Researcher: The target is the universal stress protein UspA-like protein from Halobacteria.

Target sequence: MHYLVAVDGSEPSDGALDHALMLSAALDASLTVAYAVEPNAVEPNADGDDSLYTEDPDDAEARGERIVADATGRAAENGVDAEAVLLYGDAVETITAYAAENGVDGIVVGHRGLSDRVEGMVGSVAKRLVANAAVPVTVVR

Starting minibinder sequence: SEEAKKAKEVAKTLGLMEKSLKKLVKIVKNILKNLAKAIAAGTEEGKKLAAKIIKMIKFYFRFNRKANKQRIKHIKNILQ

Modeller: Every structure and outcome here is predicted, and none is measured.

Researcher: The starting design is our reference. Its Ala67, on the second helix, rests against the target's Tyr88. Does Ala67Glu reduce predicted affinity?

Modeller: Yes, predicted affinity drops sharply, so the reference stays. The mutant has no reliable pose to read contacts from. Glutamate probably fits poorly because it brings a negative charge up to an aromatic ring on an already acidic surface.

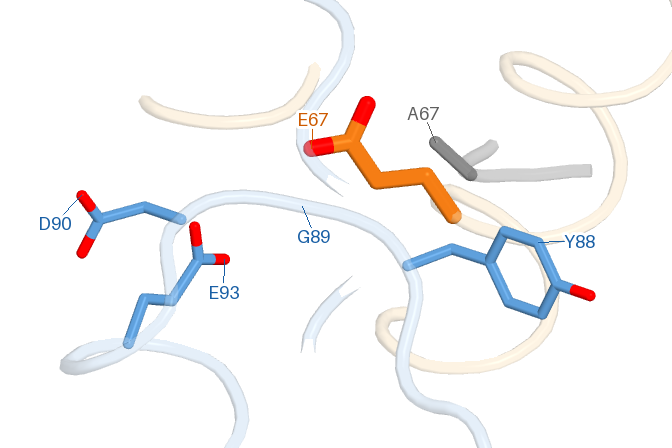
Ala67Glu, with the old side chain in gray, the new one in orange, and target Tyr88, Gly89, Asp90 and Glu93 in blue. The close-ups each come from a single predicted structure, whose polar contacts are dashed; the text follows the consensus of the predictions, so the two can differ.

Researcher: Further along that helix, His74 touches target Ala97 and hydrogen-bonds to Glu101. Is His74Arg expected to bind more tightly or more loosely than the reference?

Modeller: More loosely, by prediction, and its placement is uncertain. Arginine could in principle pair with glutamate, but the compact histidine ring may suit the spacing better.

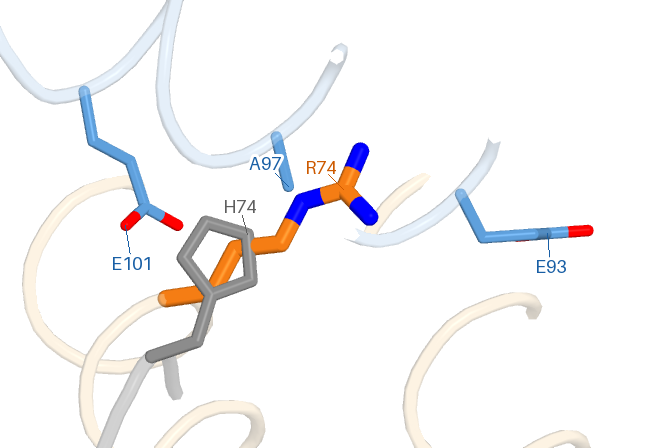
His74Arg beside target Glu93, Ala97 and Glu101.

Researcher: Binder Tyr60 lies against target Tyr53. Is predicted binding better after Tyr60His, or not?

Modeller: Not better; it is predicted to be worse. No dependable pose emerges, though a smaller, more polar ring plausibly makes a poorer partner for Tyr53.

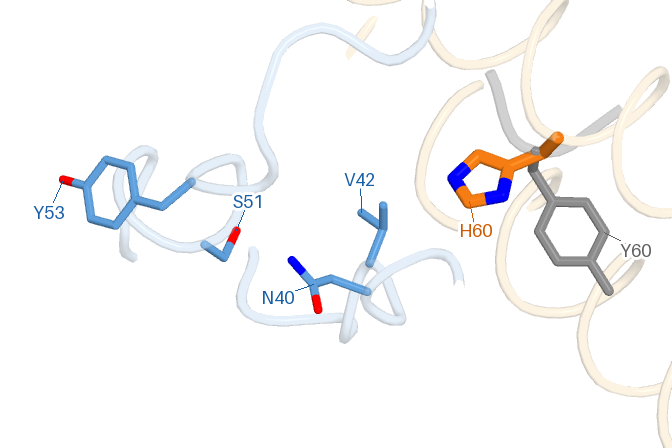
Tyr60His with target Asn40, Val42, Ser51 and Tyr53.

Researcher: Back at binder Ala67, next to target Tyr88, does Ala67Ile reduce predicted affinity?

Modeller: No, predicted affinity increases, and this mutant becomes the reference. Isoleucine keeps the Tyr88 contact and also reaches target Gly89, so it probably fills nonpolar space that alanine leaves open.

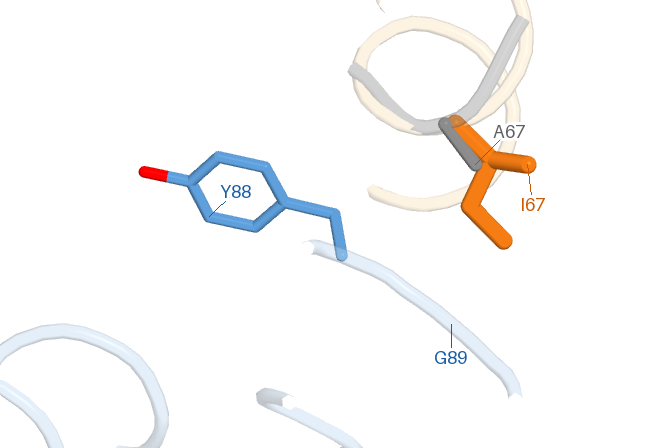
Ala67Ile beside target Tyr88 and Gly89.

Researcher: With Ile67 touching target Tyr88 and Gly89, does Ile67Phe make modelled binding tighter or looser?

Modeller: Much looser in the prediction, with no clear binding position. The rigid ring may be too bulky for a space that accepts isoleucine. Ile67 stays.

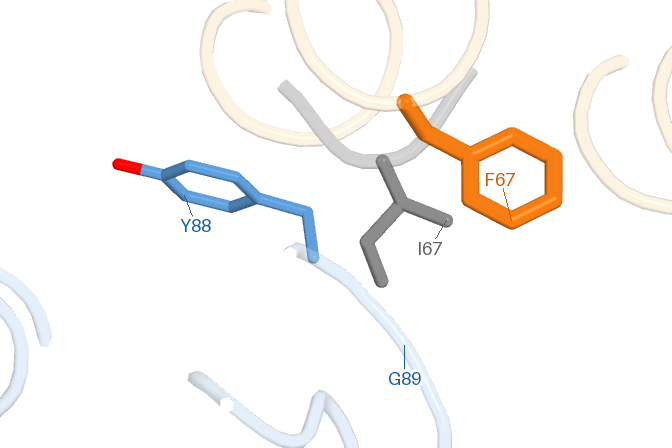
Ile67Phe beside target Tyr88 and Gly89.

Researcher: Lys26, on the binder's first helix, forms salt bridges with target Asp49 and Asp50. On its second, Gln70 hydrogen-bonds to the backbone of target Tyr88, and Arg71 pairs with target Glu93. Is predicted binding better after Lys26Asn, Gln70Phe and Arg71Ser together?

Modeller: No, it is predicted to be far worse, and the pose is unresolved. Two positive charges and a hydrogen-bonding amide leave their partners, which could explain it, but their shares cannot be separated.

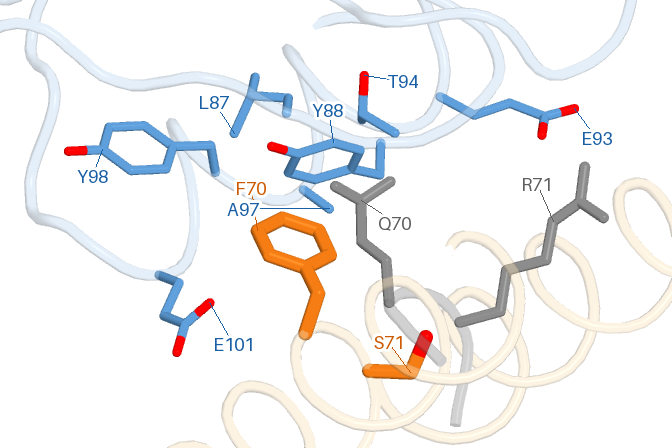
Gln70Phe and Arg71Ser near target Leu87, Tyr88, Glu93 and Thr94.

Researcher: Binder Ile27 touches target Leu52, Phe59 lies along the target from Tyr53 to Pro57, and His74 meets target Ala97 and Glu101. Does combining Ile27Met, Phe59Ile and His74Leu reduce predicted affinity?

Modeller: Yes, computed affinity falls steeply, leaving no trustworthy pose. Leucine cannot make histidine's hydrogen bond to Glu101, although either of the other mutations may also contribute.

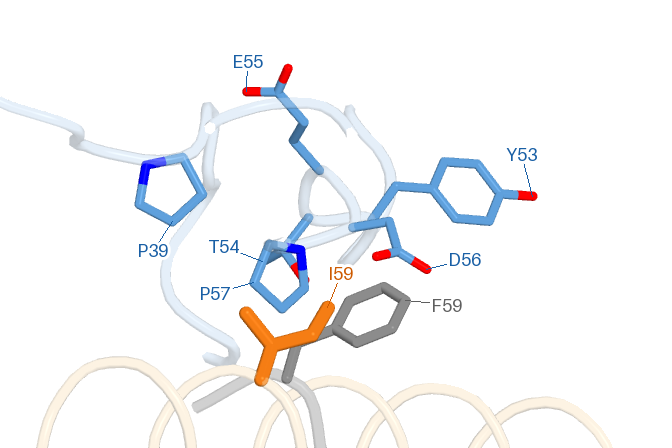
Phe59Ile with target Pro39 and the stretch from Tyr53 to Pro57.

Researcher: Binder Arg62 pairs with target Asp56 and Asp58, while binder Ile67 and Gln70 both contact target Tyr88. Is a mutant with Arg62Met, Ile67Phe and Gln70Tyr expected to bind more tightly or more loosely?

Modeller: Far more loosely, the prediction says, and it cannot be placed with confidence. Ile67Phe is already damaging alone, and removing arginine's charge may add to the cost.

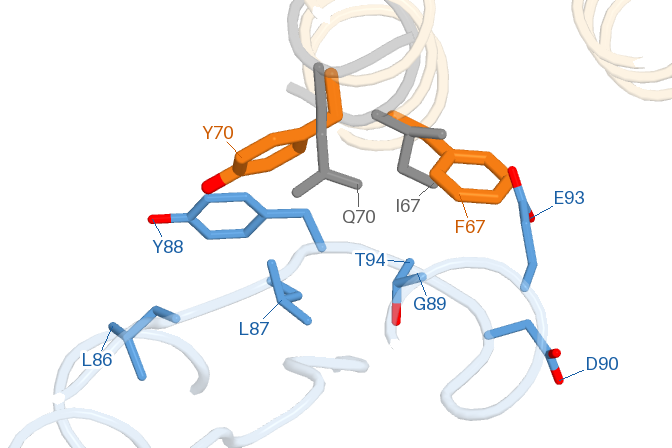
Gln70Tyr and Ile67Phe laid onto the reference pose, near target Leu87, Tyr88, Gly89 and Glu93.

Researcher: Binder Phe63 sits among target Val37, Glu38, Pro39, Tyr53, Pro57, Tyr88 and Gly89. Is predicted binding better after Phe63Val, or not?

Modeller: It is predicted to be much worse. Valine's contacts are uncertain, but it is probably too short to span this largely nonpolar pocket, where the ring joins several separate segments of the target.

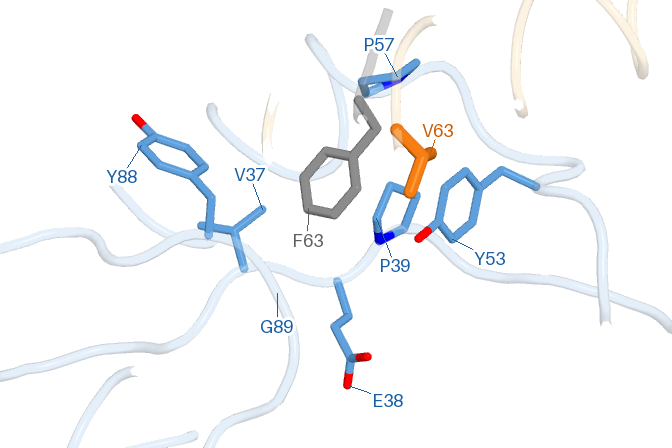
Phe63Val laid onto the reference pose, among target Val37, Pro39, Tyr53, Pro57 and Tyr88.

Researcher: Binder Phe59 covers target Tyr53 to Pro57, Arg71 pairs with target Glu93, and Lys73 just grazes target Glu101. Do Phe59Val, Arg71Glu and Lys73Arg together reduce predicted affinity?

Modeller: Yes, predicted affinity decreases greatly, with no settled pose. Putting a negative charge opposite Glu93 is a reasonable suspect, though this mutant does not isolate it.

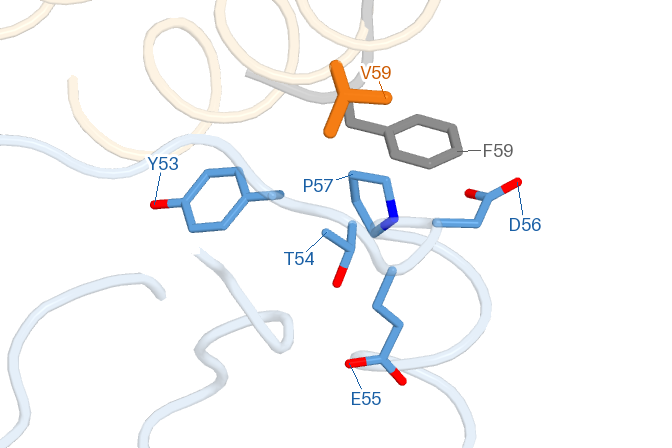
Phe59Val laid onto the reference pose, alongside target Tyr53 to Pro57.

Researcher: Binder Lys26 pairs with target Asp49 and Asp50, Phe63 occupies the pocket by target Pro39 and Tyr88, and His74 bonds to target Glu101. With Lys26Asn, Phe63Ala and His74Ile, is modelled binding tighter or looser?

Modeller: Modelled binding is far looser, and the arrangement is unclear. Given Phe63Val, losing the ring might be enough, but the mutant also gives up a charge and a hydrogen-bonding group.

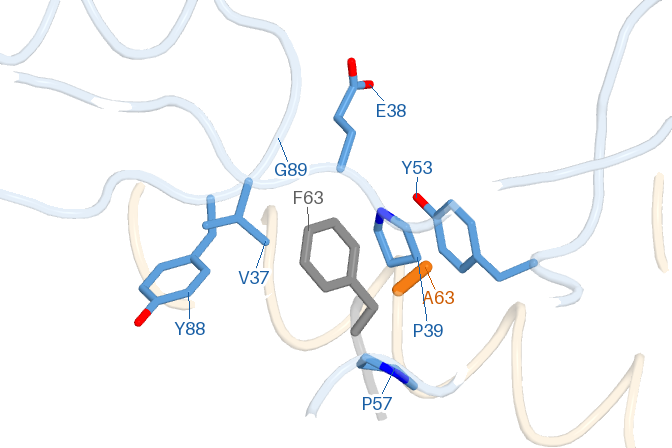
Phe63Ala laid onto the reference pose, among target Val37, Pro39, Tyr53, Pro57 and Tyr88.

Researcher: The reference still carries only Ala67Ile, and its Phe59 contacts target Tyr53 through Pro57. Is predicted binding better after Phe59Gly, or not?

Modeller: Better, yes, by a large predicted margin, and this becomes the reference. Glycine only brushes target Pro57, but the binder shifts. Its Lys55 gains salt bridges with target Asp56 and Asp58, and its Asn30 meets target Pro44. In exchange, binder Lys26 loses its bridge to Asp50, and binder Met56 and Tyr60 leave target Leu52 and Tyr53, respectively. The bulky ring may have been obstructing a better fit, so a side chain with extensive contacts is not necessarily helping.

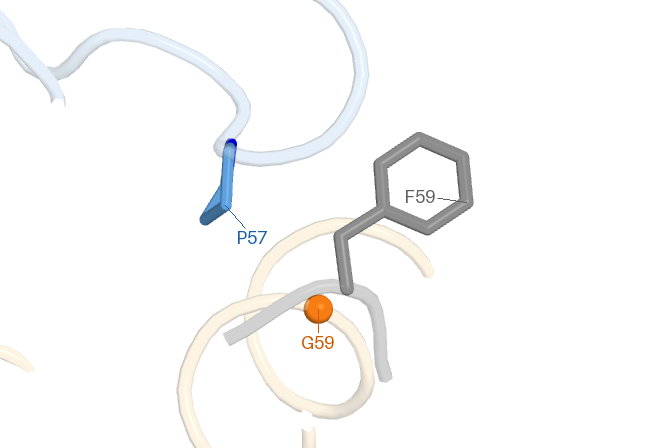
Phe59Gly near target Pro57, with the old binder laid onto the new pose.

Researcher: Now binder Asn30 touches target Pro44, and Tyr60 rests on target Pro39, Thr54 and Pro57 while hydrogen-bonding to the Glu55 backbone. Binder Gln70 still bonds to the target's Tyr88 backbone. Do Asn30Lys, Tyr60Asn and Gln70Lys reduce predicted affinity?

Modeller: Yes, the predicted loss is large, and no convincing pose remains. Asparagine probably lacks the reach of Tyr60, and lysine may replace glutamine's backbone bond poorly, but no single mutation can be blamed.

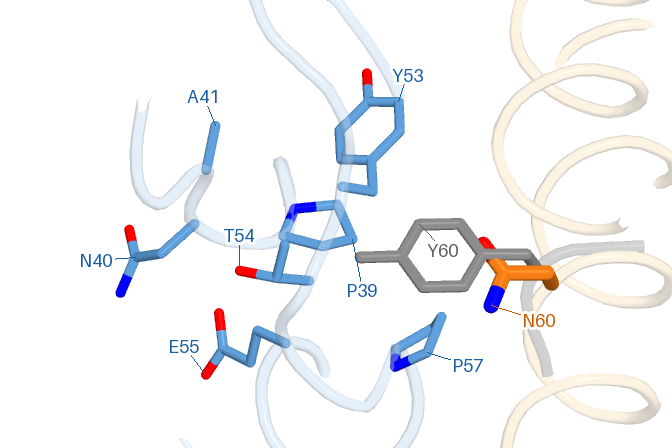
Tyr60Asn with target Pro39, Thr54, Glu55 and Pro57.

Researcher: Binder Asn30 and Tyr60 have those same partners, and Phe63 touches target Val37, Pro39, Pro57 and Tyr88. Is a mutant with Asn30Gln, Tyr60Ile and Phe63Trp expected to bind more tightly or more loosely?

Modeller: It is expected to bind much more loosely, with its contacts undetermined. Isoleucine has no hydroxyl to offer the target backbone, and tryptophan may overfill the pocket, though both explanations are inferences from a combined change.

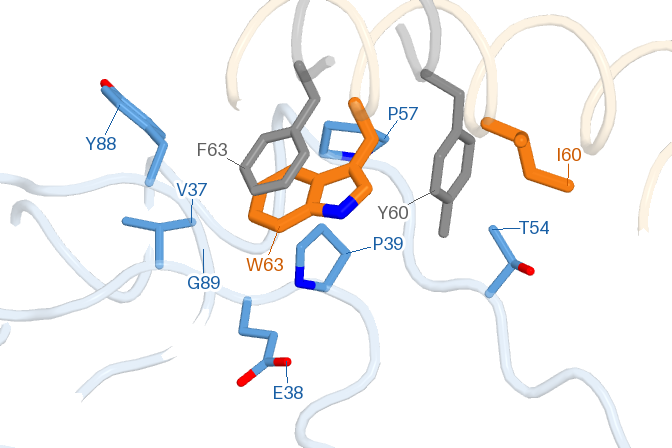
Phe63Trp and Tyr60Ile among target Val37, Pro39, Thr54, Pro57 and Tyr88.

Researcher: Binder Ile31 scarcely reaches target Thr54, Met56 lies against target Thr54 and Asp56, and Ile67 meets target Tyr88 and Gly89. Is predicted binding better after Ile31Leu, Met56Lys and Ile67Ala?

Modeller: Yes, it is predicted to be better, and all three enter the reference. Leu31 settles against Thr54, while Lys56 hydrogen-bonds to the Thr54 backbone and touches Asp56. Ala67 keeps only Tyr88, and binder Phe63 trades target Pro57 for Glu38. A closer fit and a positive charge at this acidic loop may explain the gain. The return to alanine need not be helpful itself, since isoleucine does better when the two are compared alone in the earlier pose.

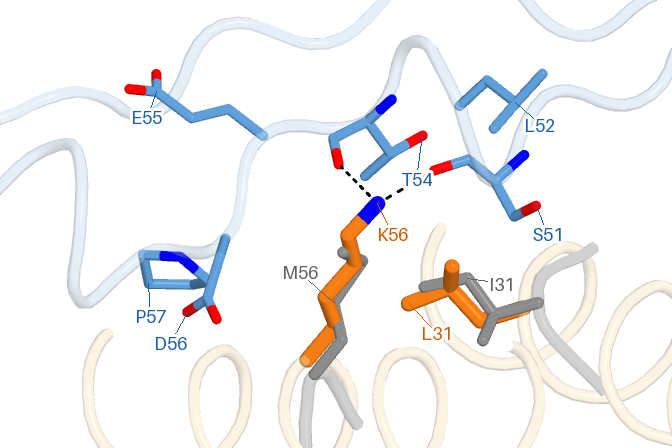
Met56Lys and Ile31Leu near target Leu52, Thr54, Glu55 and Asp56.

Researcher: With binder Leu31 against target Thr54, does Leu31Val reduce predicted affinity?

Modeller: Yes, predicted affinity decreases, so leucine stays. Valine touches target Ser51 instead, and binder Asn30 loses target Pro44. Leucine's extra length seems to help seat the first helix against this loop.

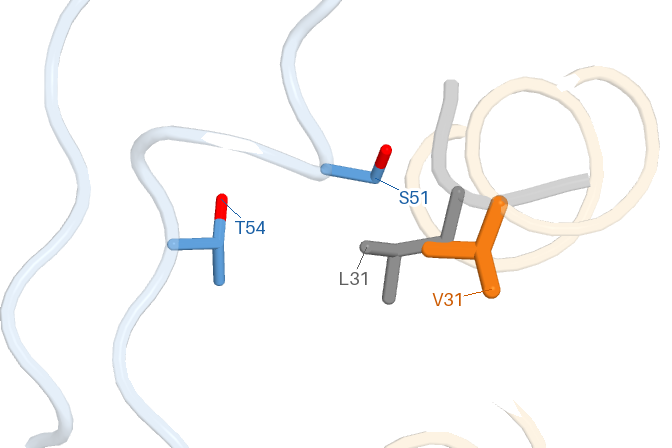
Leu31Val beside target Ser51 and Thr54.

Researcher: Binder Asn30 rests on target Pro44. Is Asn30His expected to bind more tightly or more loosely than the reference?

Modeller: Neither; it is predicted to bind about as well, and the reference keeps Asn30. Histidine hydrogen-bonds to the backbones of target Asp50 and Leu52 and leans on Leu52, while binder Lys56 gains a hydrogen bond to target Thr54. The contacts alone do not explain why these additions bring no benefit.

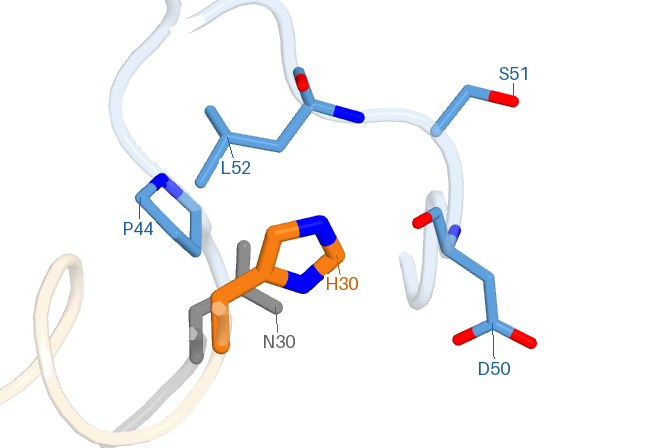
Asn30His with target Pro44, Asp50, Ser51 and Leu52.

Researcher: Which design ranks best overall?

Modeller: The one that differs from the start by Ile31Leu, Met56Lys and Phe59Gly. It is predicted to bind far better than the starting design, with a confidently modelled interface.

Its sequence: SEEAKKAKEVAKTLGLMEKSLKKLVKIVKNLLKNLAKAIAAGTEEGKKLAAKIIKKIKGYFRFNRKANKQRIKHIKNILQ

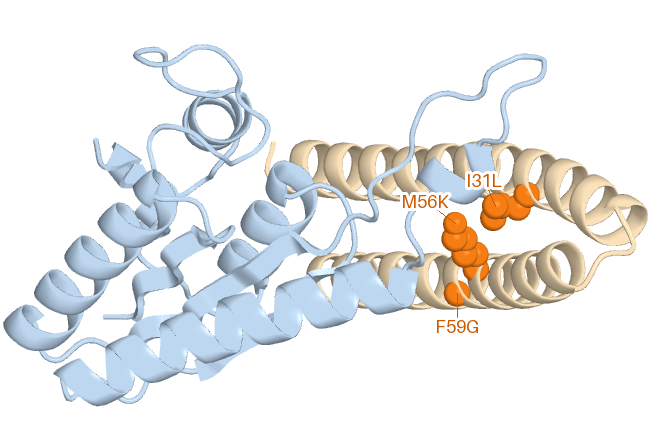
The whole final complex, with the target in pale blue, the binder in pale orange, and side chains that differ from the start as orange spheres.

Researcher: What does this target want from a binder?

Modeller: The predictions favor an aromatic center on the binder's second helix. Phe63 fits among target Val37, Pro39 and Tyr88, and Tyr60 covers target Pro39, Thr54 and Pro57 while bonding to the Glu55 backbone. Next to them, binder position 59 does best as glycine among the residues tried, and position 67 suits a modest nonpolar side chain, alanine or isoleucine. On the first helix, leucine is favored over valine at 31 for reaching target Thr54.

Around that center, the favored design meets acidic residues with positive or hydrogen-bonding side chains. Binder Lys55, Lys56 and Arg62 face the target's Asp56 and Asp58 region, Lys66 pairs with target Glu61, and Arg71 with target Glu93. Binder His74 bonds to target Glu101, and Gln70 to the target's Tyr88 backbone. Apart from His74, support for these comes from modelled contacts or combined mutations.

The predictions argue against glutamate or phenylalanine at binder position 67, a small side chain at 63, histidine at 60 and arginine at 74. Even on this acidic surface, added positive charge is not always favored, and neither are added contacts.